Mutating a minibinder against a polyketide cyclase

The target is a polyketide cyclase from Planotetraspora: MSSPSLPEPVAAYLRAKRAHDSEGLVGTLTEDAVIIDDGNRHQGADAIRAWNDEASKKVRATYDVKEVKEAGGRTLVSVEVGGDFPGSPVVLGFEFTVDGDKISALTIAP

The starting binder is: VSIDDYISFLRTIVREIEDVRRRTTDTDALEEYRRRARRKYSSFFRRFLSFIRRRRRRGDDESEGIARATRLFRRLIRRLYLGL

Co-folded model of the target and the binder:
């Protein structure tokens, strides 16, 4: 059973990510949102837009949601990431914190 | 070549990447390094994946060493190939 359903800002985030749409991606975030990826902290619209623009220069990836769990005000999404890289595909954990209708935090598990 | 040898070399590559990142503030220089590292280590990555697949076929795929090597490999892929 795929309950709960994916919160709308999380679904929109993944749509923007798949489309390489940095403006759309930032539009899903609160003003002070923090993304932690690869041990690096990116905070705020300008930093995250720059981070996503640079990410689009790397291997193009697909994102396939495998599981969604809600725990303690967080949305834990298991995402299968595929692309032209050794050992593809890989399942990674995306931990979202949703604040109202926007995302305030994202940590991508190692 | 043993699992411990693979773990040791994977750690060496992780440290190399961390050292370069710490010393390099120019994002273009970092991307050039990543492209070179992808070429330099591609054969090693293929050999590691073949080794892991052989261990899985033999039913010897749940050891602590395999799990550790897999986590290190995943970190390398994230740092060299993926922009998430």
């Amino acid at each position: 059973m795929s309950s709960p359903s994916l919160p709308e800002p999380v679904a929109a985030y993944l749509r923007a990510k798949r489309a390489h749409d940095s403006e759309g991606l930032v539009g899903t975030l609160t003003e002070d949102a923090v993304i932690i990826d690869d041990g690096n902290r990116h905070q705020g619209a300008d930093a995250i837009r720059a981070w996503n623009d640079e990410a689009s220069k790397k291997v193009r990836a697909t994102y396939d949601v495998k599981e969604v769990k809600e725990a303690g005000g967080r949305t834990l999404v298991s995402v299968e990431v595929g692309g032209d890289f050794p050992g593809s595909p890989v399942v990674l954990g995306f931990e979202f914190t949703v604040d109202g209708d926007k995302i305030s935090a994202l940590t991508i598990a190692p | 070549v043993s699992i411990d040898d693979y773990i040791s070399f994977l750690r060496t590559i992780v440290r190399e990447i961390e050292d370069v990142r710490r010393r390099t503030t120019d994002t273009d220089a970092l991307e050039e390094y990543r492209r070179r590292a992808r070429r330099k280590y591609s054969s090693f990555f293929r050999r590691f994946l073949s080794f892991i697949r052989r261990r899985r076929r033999r039913g010897d795929d749940e050891s602590e060493g395999i799990a550790r090597a897999t986590r290190l490999f995943r970190r390398l892929i994230r740092r060299l190939y993926l922009g998430l």

Every structure and every verdict on binding here comes from computation, not experiment.

1. Is the R79V, L82K candidate predicted to bind more tightly than the starting design? No, far less tightly. In the binder's third helix, R79 forms a salt bridge with target D38, and L82 rests on target V81 and F85. Valine cannot pair with aspartate, and lysine brings charge to a nonpolar patch. Either could be responsible, and the candidate has no reliable pose to examine.

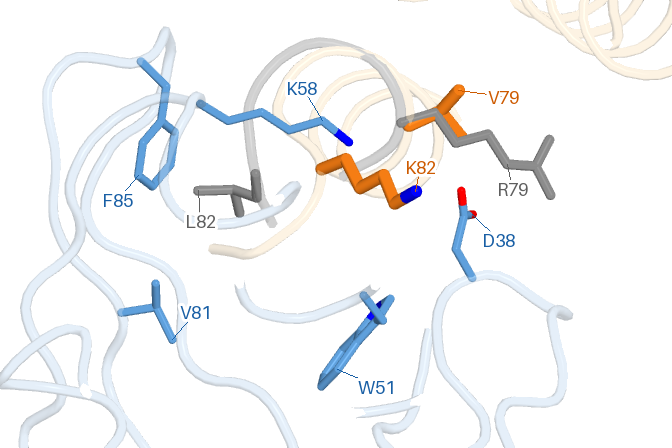
L82K and R79V laid onto the starting pose near target D38, V81 and F85, with old side chains gray, new ones orange and target residues blue. These views use one predicted model apiece and draw its polar contacts as dashes; the text counts only contacts that most of the models share.

2. Do I77T and G83S strengthen the predicted hold on the target? No, it stays roughly where it was. Binder I77 lies against target F85 and P86, while the smaller threonine reaches only P86. Near the binder's tail, serine settles against target A55, which glycine only grazed. The loss and gain may offset each other. The starting design remains the current lead.

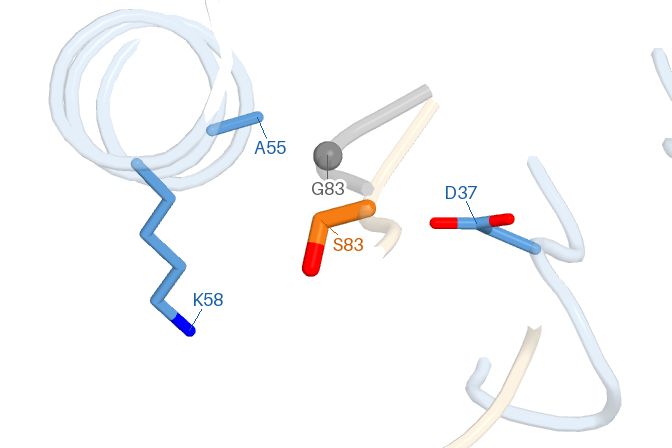
G83S beside target D37, A55 and K58.

3. With F45Y, I77R and L82I, does predicted binding drop? Yes, sharply. In the lead, binder F45 in the second helix touches target P86, I77 covers F85 and P86, and L82 meets V81 and F85. Arginine seems a poor match for this nonpolar surface, but with no trustworthy pose, the added hydroxyl and the reshaped side chain at 82 are suspects too.

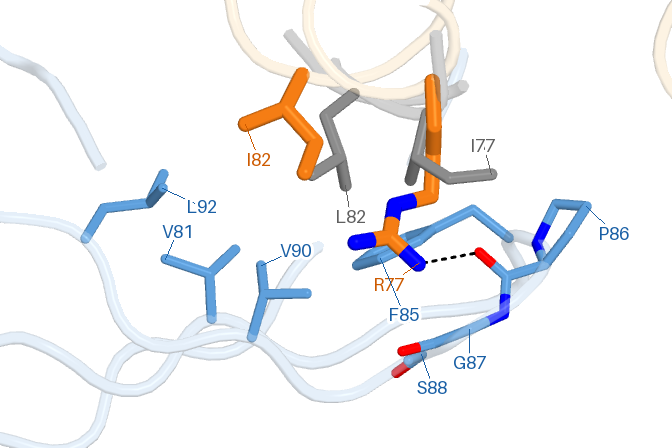
I77R and L82I near target V81, F85 and P86.

4. Is predicted binding lower or higher after F73L, Y81F and L82F? Much lower. Binder F73, Y81 and L82 all line the target's F85–P86 loop, and Y81 also touches target V59. The replacements are all hydrophobic, so shape may be the trouble, although no dependable pose emerges to show where.

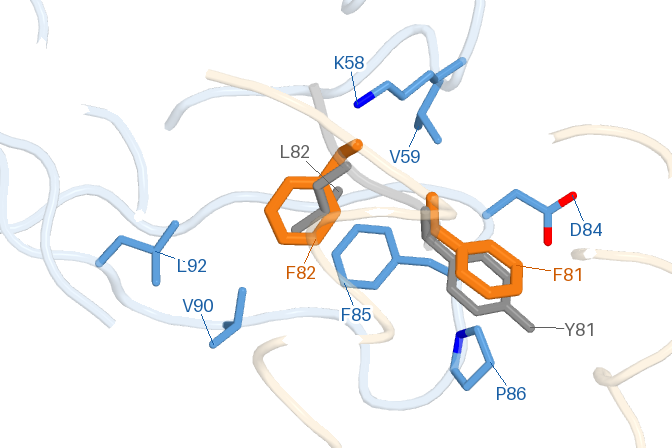
L82F and Y81F near target V59, F85 and P86.

5. Should the R78M, Y81F candidate be considered a downgrade? No, it is a predicted upgrade and becomes the current lead. Binder R78 had a salt bridge to target D37 and a hydrogen bond to the A109 backbone. Methionine trades these for packing against target D38, L92, I108, A109 and P110, a largely nonpolar site that plausibly suits a flexible, uncharged chain. Binder F81 keeps target F85 and P86 but loses tyrosine's contacts with V59. The credit cannot be divided between the mutations.

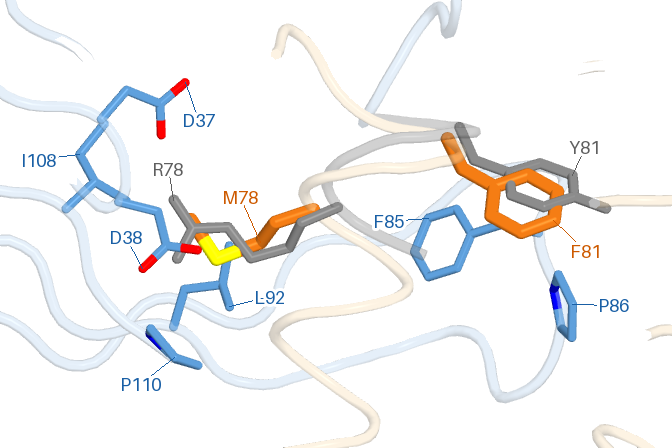
R78M and Y81F among target D38, F85, P86, L92, I108 and P110.

6. Does the I77L, F81M candidate bind more tightly than the current lead in the model? No, far less tightly. Binder L77 keeps target F85 but loses P86, and binder F73 also slips off that proline. M81 touches F85 and P86 just as phenylalanine did. The loop may need particular shapes around it, beyond mere hydrophobicity.

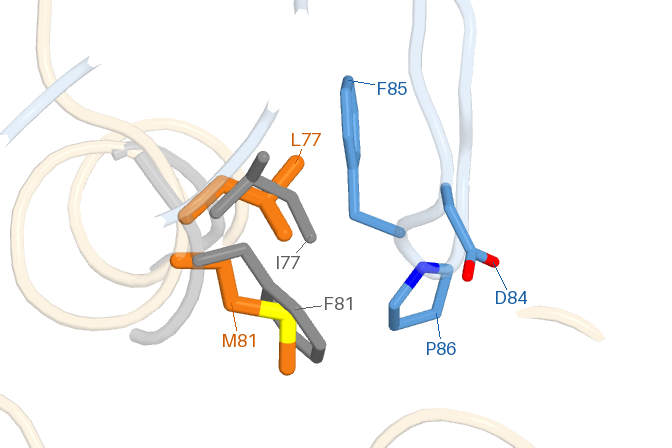
F81M and I77L beside target D84, F85 and P86.

7. Does L49G strengthen the predicted grip? No, it weakens it. From the second helix, binder L49 covers target P86 and G87, and glycine has no side chain to do so. Binder F73 and I77 lose P86 as well, suggesting that leucine helps organize the whole cluster. Glycine may also loosen the helix.

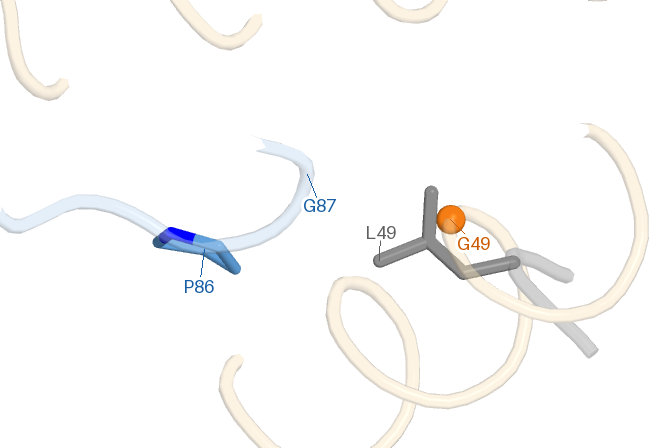
L49G beside target P86 and G87.

8. Does computed binding drop with F73N? Yes, it drops. The ring of binder F73 lies against target P86, whereas asparagine makes no lasting contact. Aromatic faces pair well with proline rings, and a short polar amide probably cannot replace that surface.

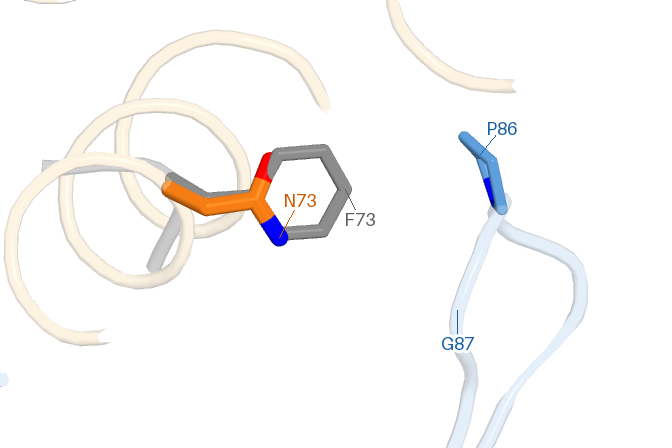
F73N beside target P86 and G87.

9. Is predicted binding lower or higher after F81L? Much lower. Leucine still touches target F85 and P86. Elsewhere, binder E31 loses its salt bridge to target K58, while binder R38 gains a hydrogen bond to the target's D84 backbone. These contacts hardly explain so large a fall, but together with the F81M candidate it suggests that an aromatic ring matters here.

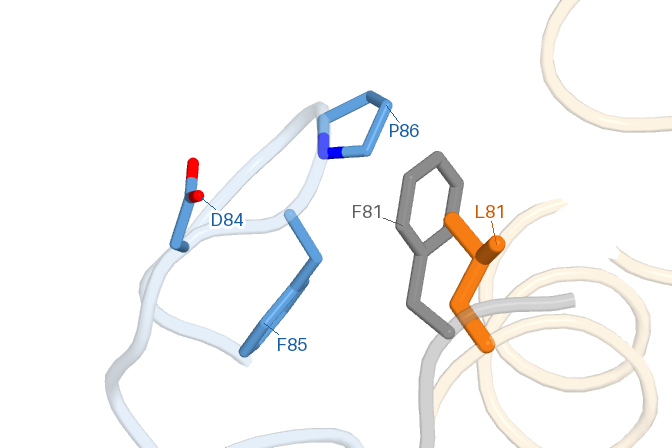
F81L beside target D84, F85 and P86.

10. Is R21L a downgrade from the current lead? Yes, a predicted downgrade. R21 reaches from the binder's first helix to form a hydrogen bond with target N40. Leucine is shorter, cannot make that bond and finds no stable contact. Binder M78 also loses target A109. This edge of the site appears to favor a long polar side chain.

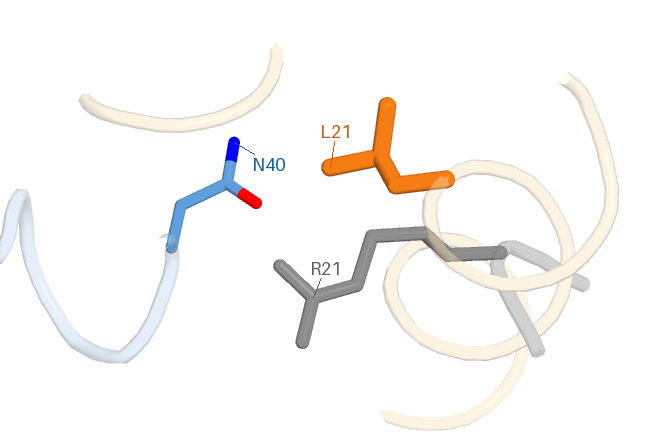
R21L beside target N40.

11. Is the F73E candidate expected to bind more tightly? No, far less tightly. Like asparagine, glutamate gives up the contact with target P86, and this time binder I77 also leaves the proline, touching target V90 instead. An unpaired charge beside a nonpolar cluster may be why the penalty exceeds that of F73N.

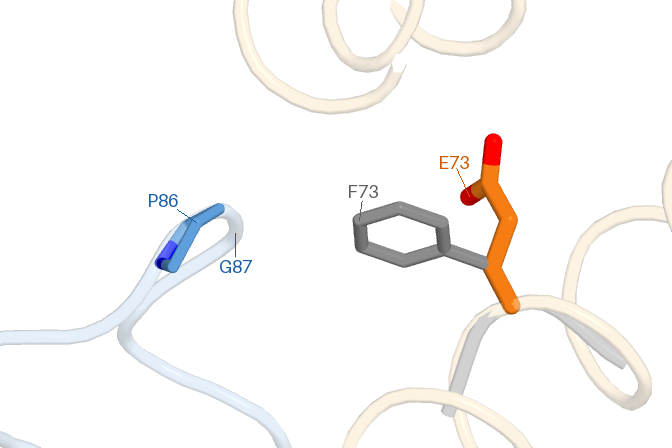
F73E beside target P86 and G87.

12. Do S50A, R71I and R74K strengthen predicted binding? Yes, and this candidate becomes the current lead. In the binder's third helix, I71 sits against target P110, which arginine only brushed. K74 preserves arginine's hydrogen bond to the target's V91 backbone and its contacts with V90 and P110, while its packing shifts from V91 to L92. Binder position 50 has no lasting target contact either way, though alanine may steady the second helix. Better cover of P110 is a plausible reason, but no mutation is tested alone.

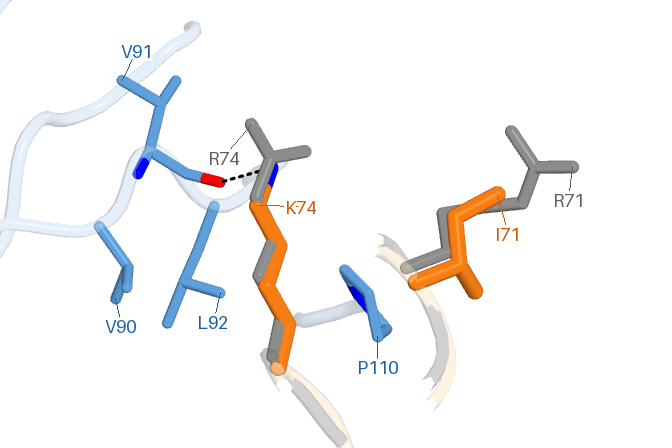
R74K and R71I near target V90, V91, L92 and P110.

13. Does predicted binding drop with L84N? No, it climbs, and N84 joins the current lead. As the binder's last residue, leucine leaned on target W51 and bonded to D37 through its own backbone. Asparagine gives up W51, but forms a hydrogen bond to the D37 backbone, while its main chain bonds to target N40 and H42. The tail seems better served by this polar network than by hydrophobic contact.

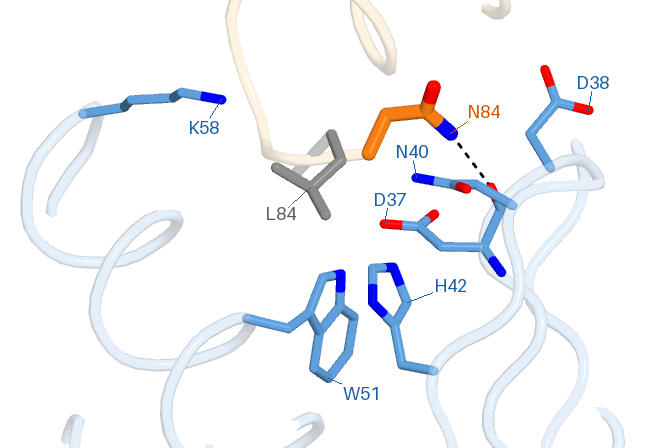
L84N among target D37, N40, H42 and W51.

14. Is computed binding lower or higher after L82F? Neither, it is essentially the same. The larger ring keeps target V81 and F85 and adds V59 and A61. Meanwhile, binder M78 loses target I108 and binder R75 loses P110, perhaps cancelling the gain. The pocket appears to have room for phenylalanine, but the lead keeps leucine.

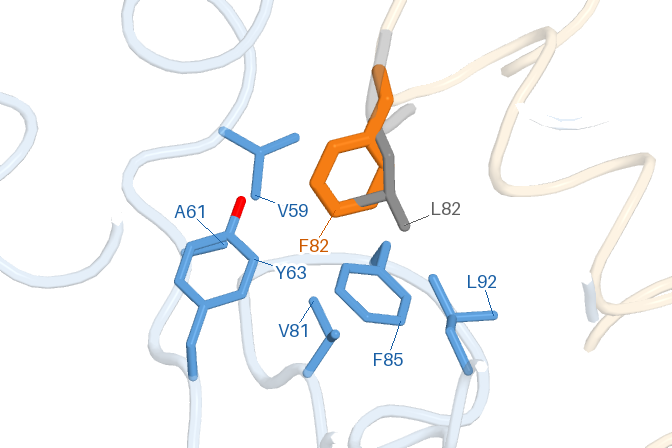
L82F among target V59, A61, V81 and F85.

15. Does the L49G, F73E candidate count as a downgrade? Yes, a large one in the prediction. Neither new residue holds onto the target's P86–G87 loop, and binder I77 loses P86 too. Binder R46 now touches the proline, apparently without compensating. Each mutation hurt an earlier lead on its own, and the improvements since then do not rescue the pair.

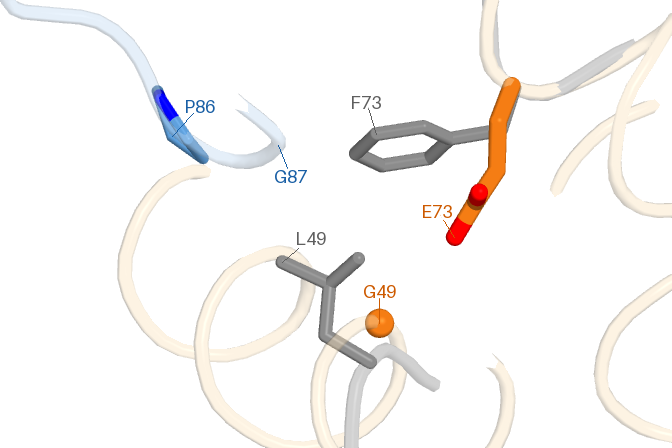
L49G and F73E beside target P86 and G87.

16. Is the R75Q candidate modelled to bind more tightly? No, about as tightly, so the lead keeps arginine. Binder R75 forms a salt bridge with target D38 and rests on P110. Glutamine retains P110 and offers D38 a neutral hydrogen bond. The positive charge seems dispensable, perhaps because binder R79 also pairs with D38.

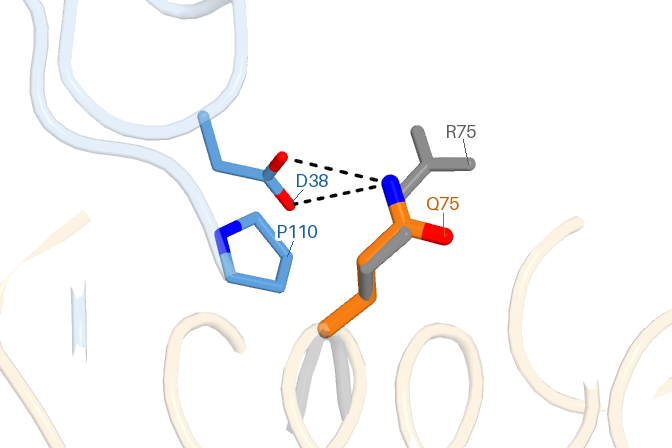
R75Q beside target D38 and P110.

17. Do F45N, L49W and R75A strengthen the predicted hold? No, it gets much weaker. Binder N45 still touches target P86, but without an aromatic face, and bulky W49 keeps G87 while losing P86. A75 scarcely reaches target D38 or P110, and binder R21 loses its hydrogen bond to target N40. Poorer cover of P86 would fit earlier losses, though any of these mutations could contribute.

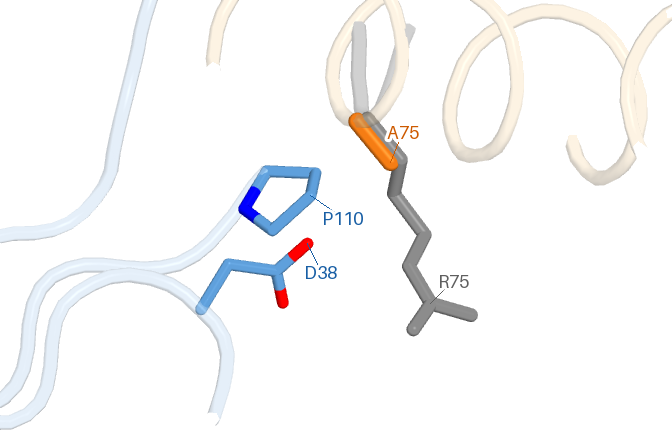
R75A beside target D38 and P110.

18. Does predicted binding drop with R75N? No, it holds steady, and the lead is unchanged. Asparagine replaces the salt bridge to target D38 with a hydrogen bond and no longer rests on P110. As with glutamine, a polar partner for D38 seems sufficient at this binder position.

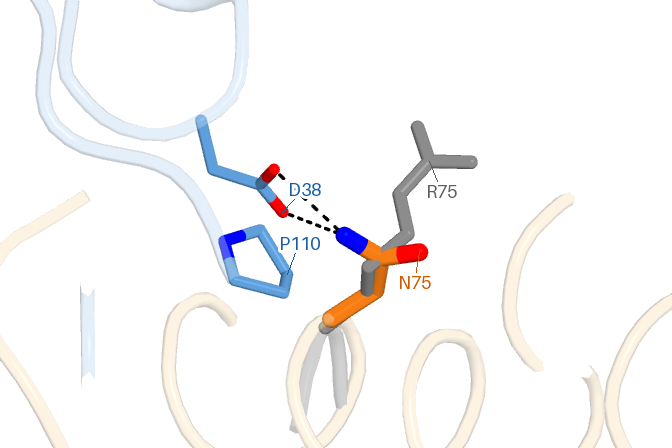
R75N beside target D38 and P110.

19. Is predicted binding lower or higher after F45R, L49V and R79E? Lower. Binder R45 still meets target P86, but the shorter V49 only skims P86 and G87. E79 turns a salt bridge with target D38 into a meeting of like charges, although it gains a hydrogen bond to N40. Binder N84 also loses its bonds to target D37, N40 and H42. Repulsion, thinner packing and the loosened tail could each play a part.

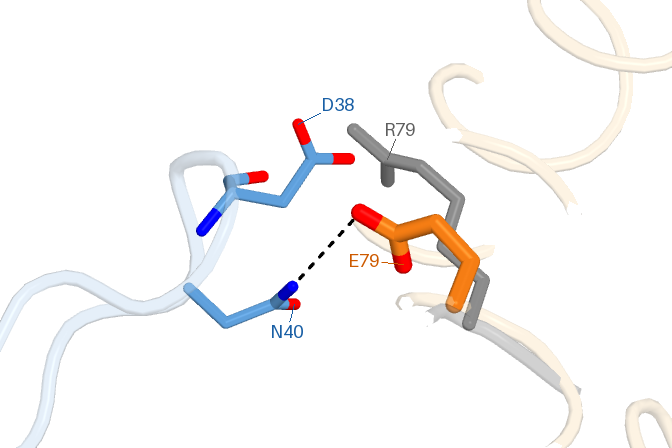
R79E beside target D38 and N40.

The best design overall is candidate 13, which carries S50A, R71I, R74K, R78M, Y81F and L84N. It has a confidently modelled interface and is predicted to bind far better than the start.

Its sequence is: VSIDDYISFLRTIVREIEDVRRRTTDTDALEEYRRRARRKYSSFFRRFLAFIRRRRRRGDDESEGIARATILFKRLIMRLFLGN

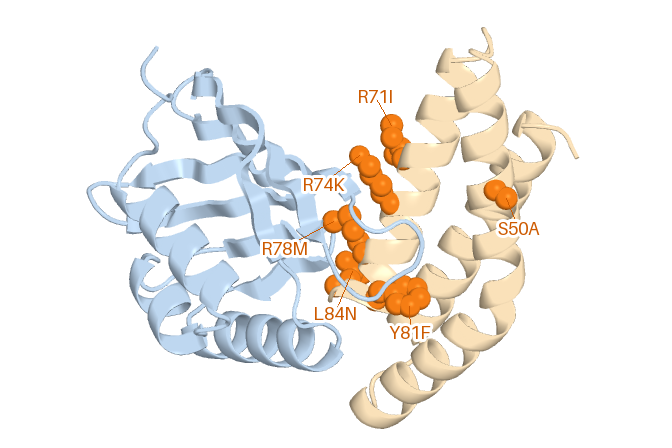
The final complex, with the target pale blue, the binder pale orange and side chains that differ from the start as orange spheres.

What does this target want from a binder? Above all, the predictions favor a close hydrophobic fit around its F85–P86–G87 loop, supplied by binder F45, L49, F73, I77, F81 and L82. The clearest single-mutation evidence supports aromatic rings at 73 and 81 and leucine at 49, while 82 accepts leucine or phenylalanine. Along the target's V90–L92 strand and I108–P110 stretch, they favor binder M78, I71 and K74, although each arrived with other mutations.

At the polar edge formed by target D37, D38, N40 and H42, the predictions favor hydrogen-bonding partners: arginine at binder position 21, asparagine at 84, and arginine, glutamine or asparagine at 75. Binder R79 is worth keeping opposite D38, though it was never changed alone. They argue against polar or charged residues at 73, glycine at 49, leucine at 21 or 81 and, less certainly, an acidic residue facing target D38.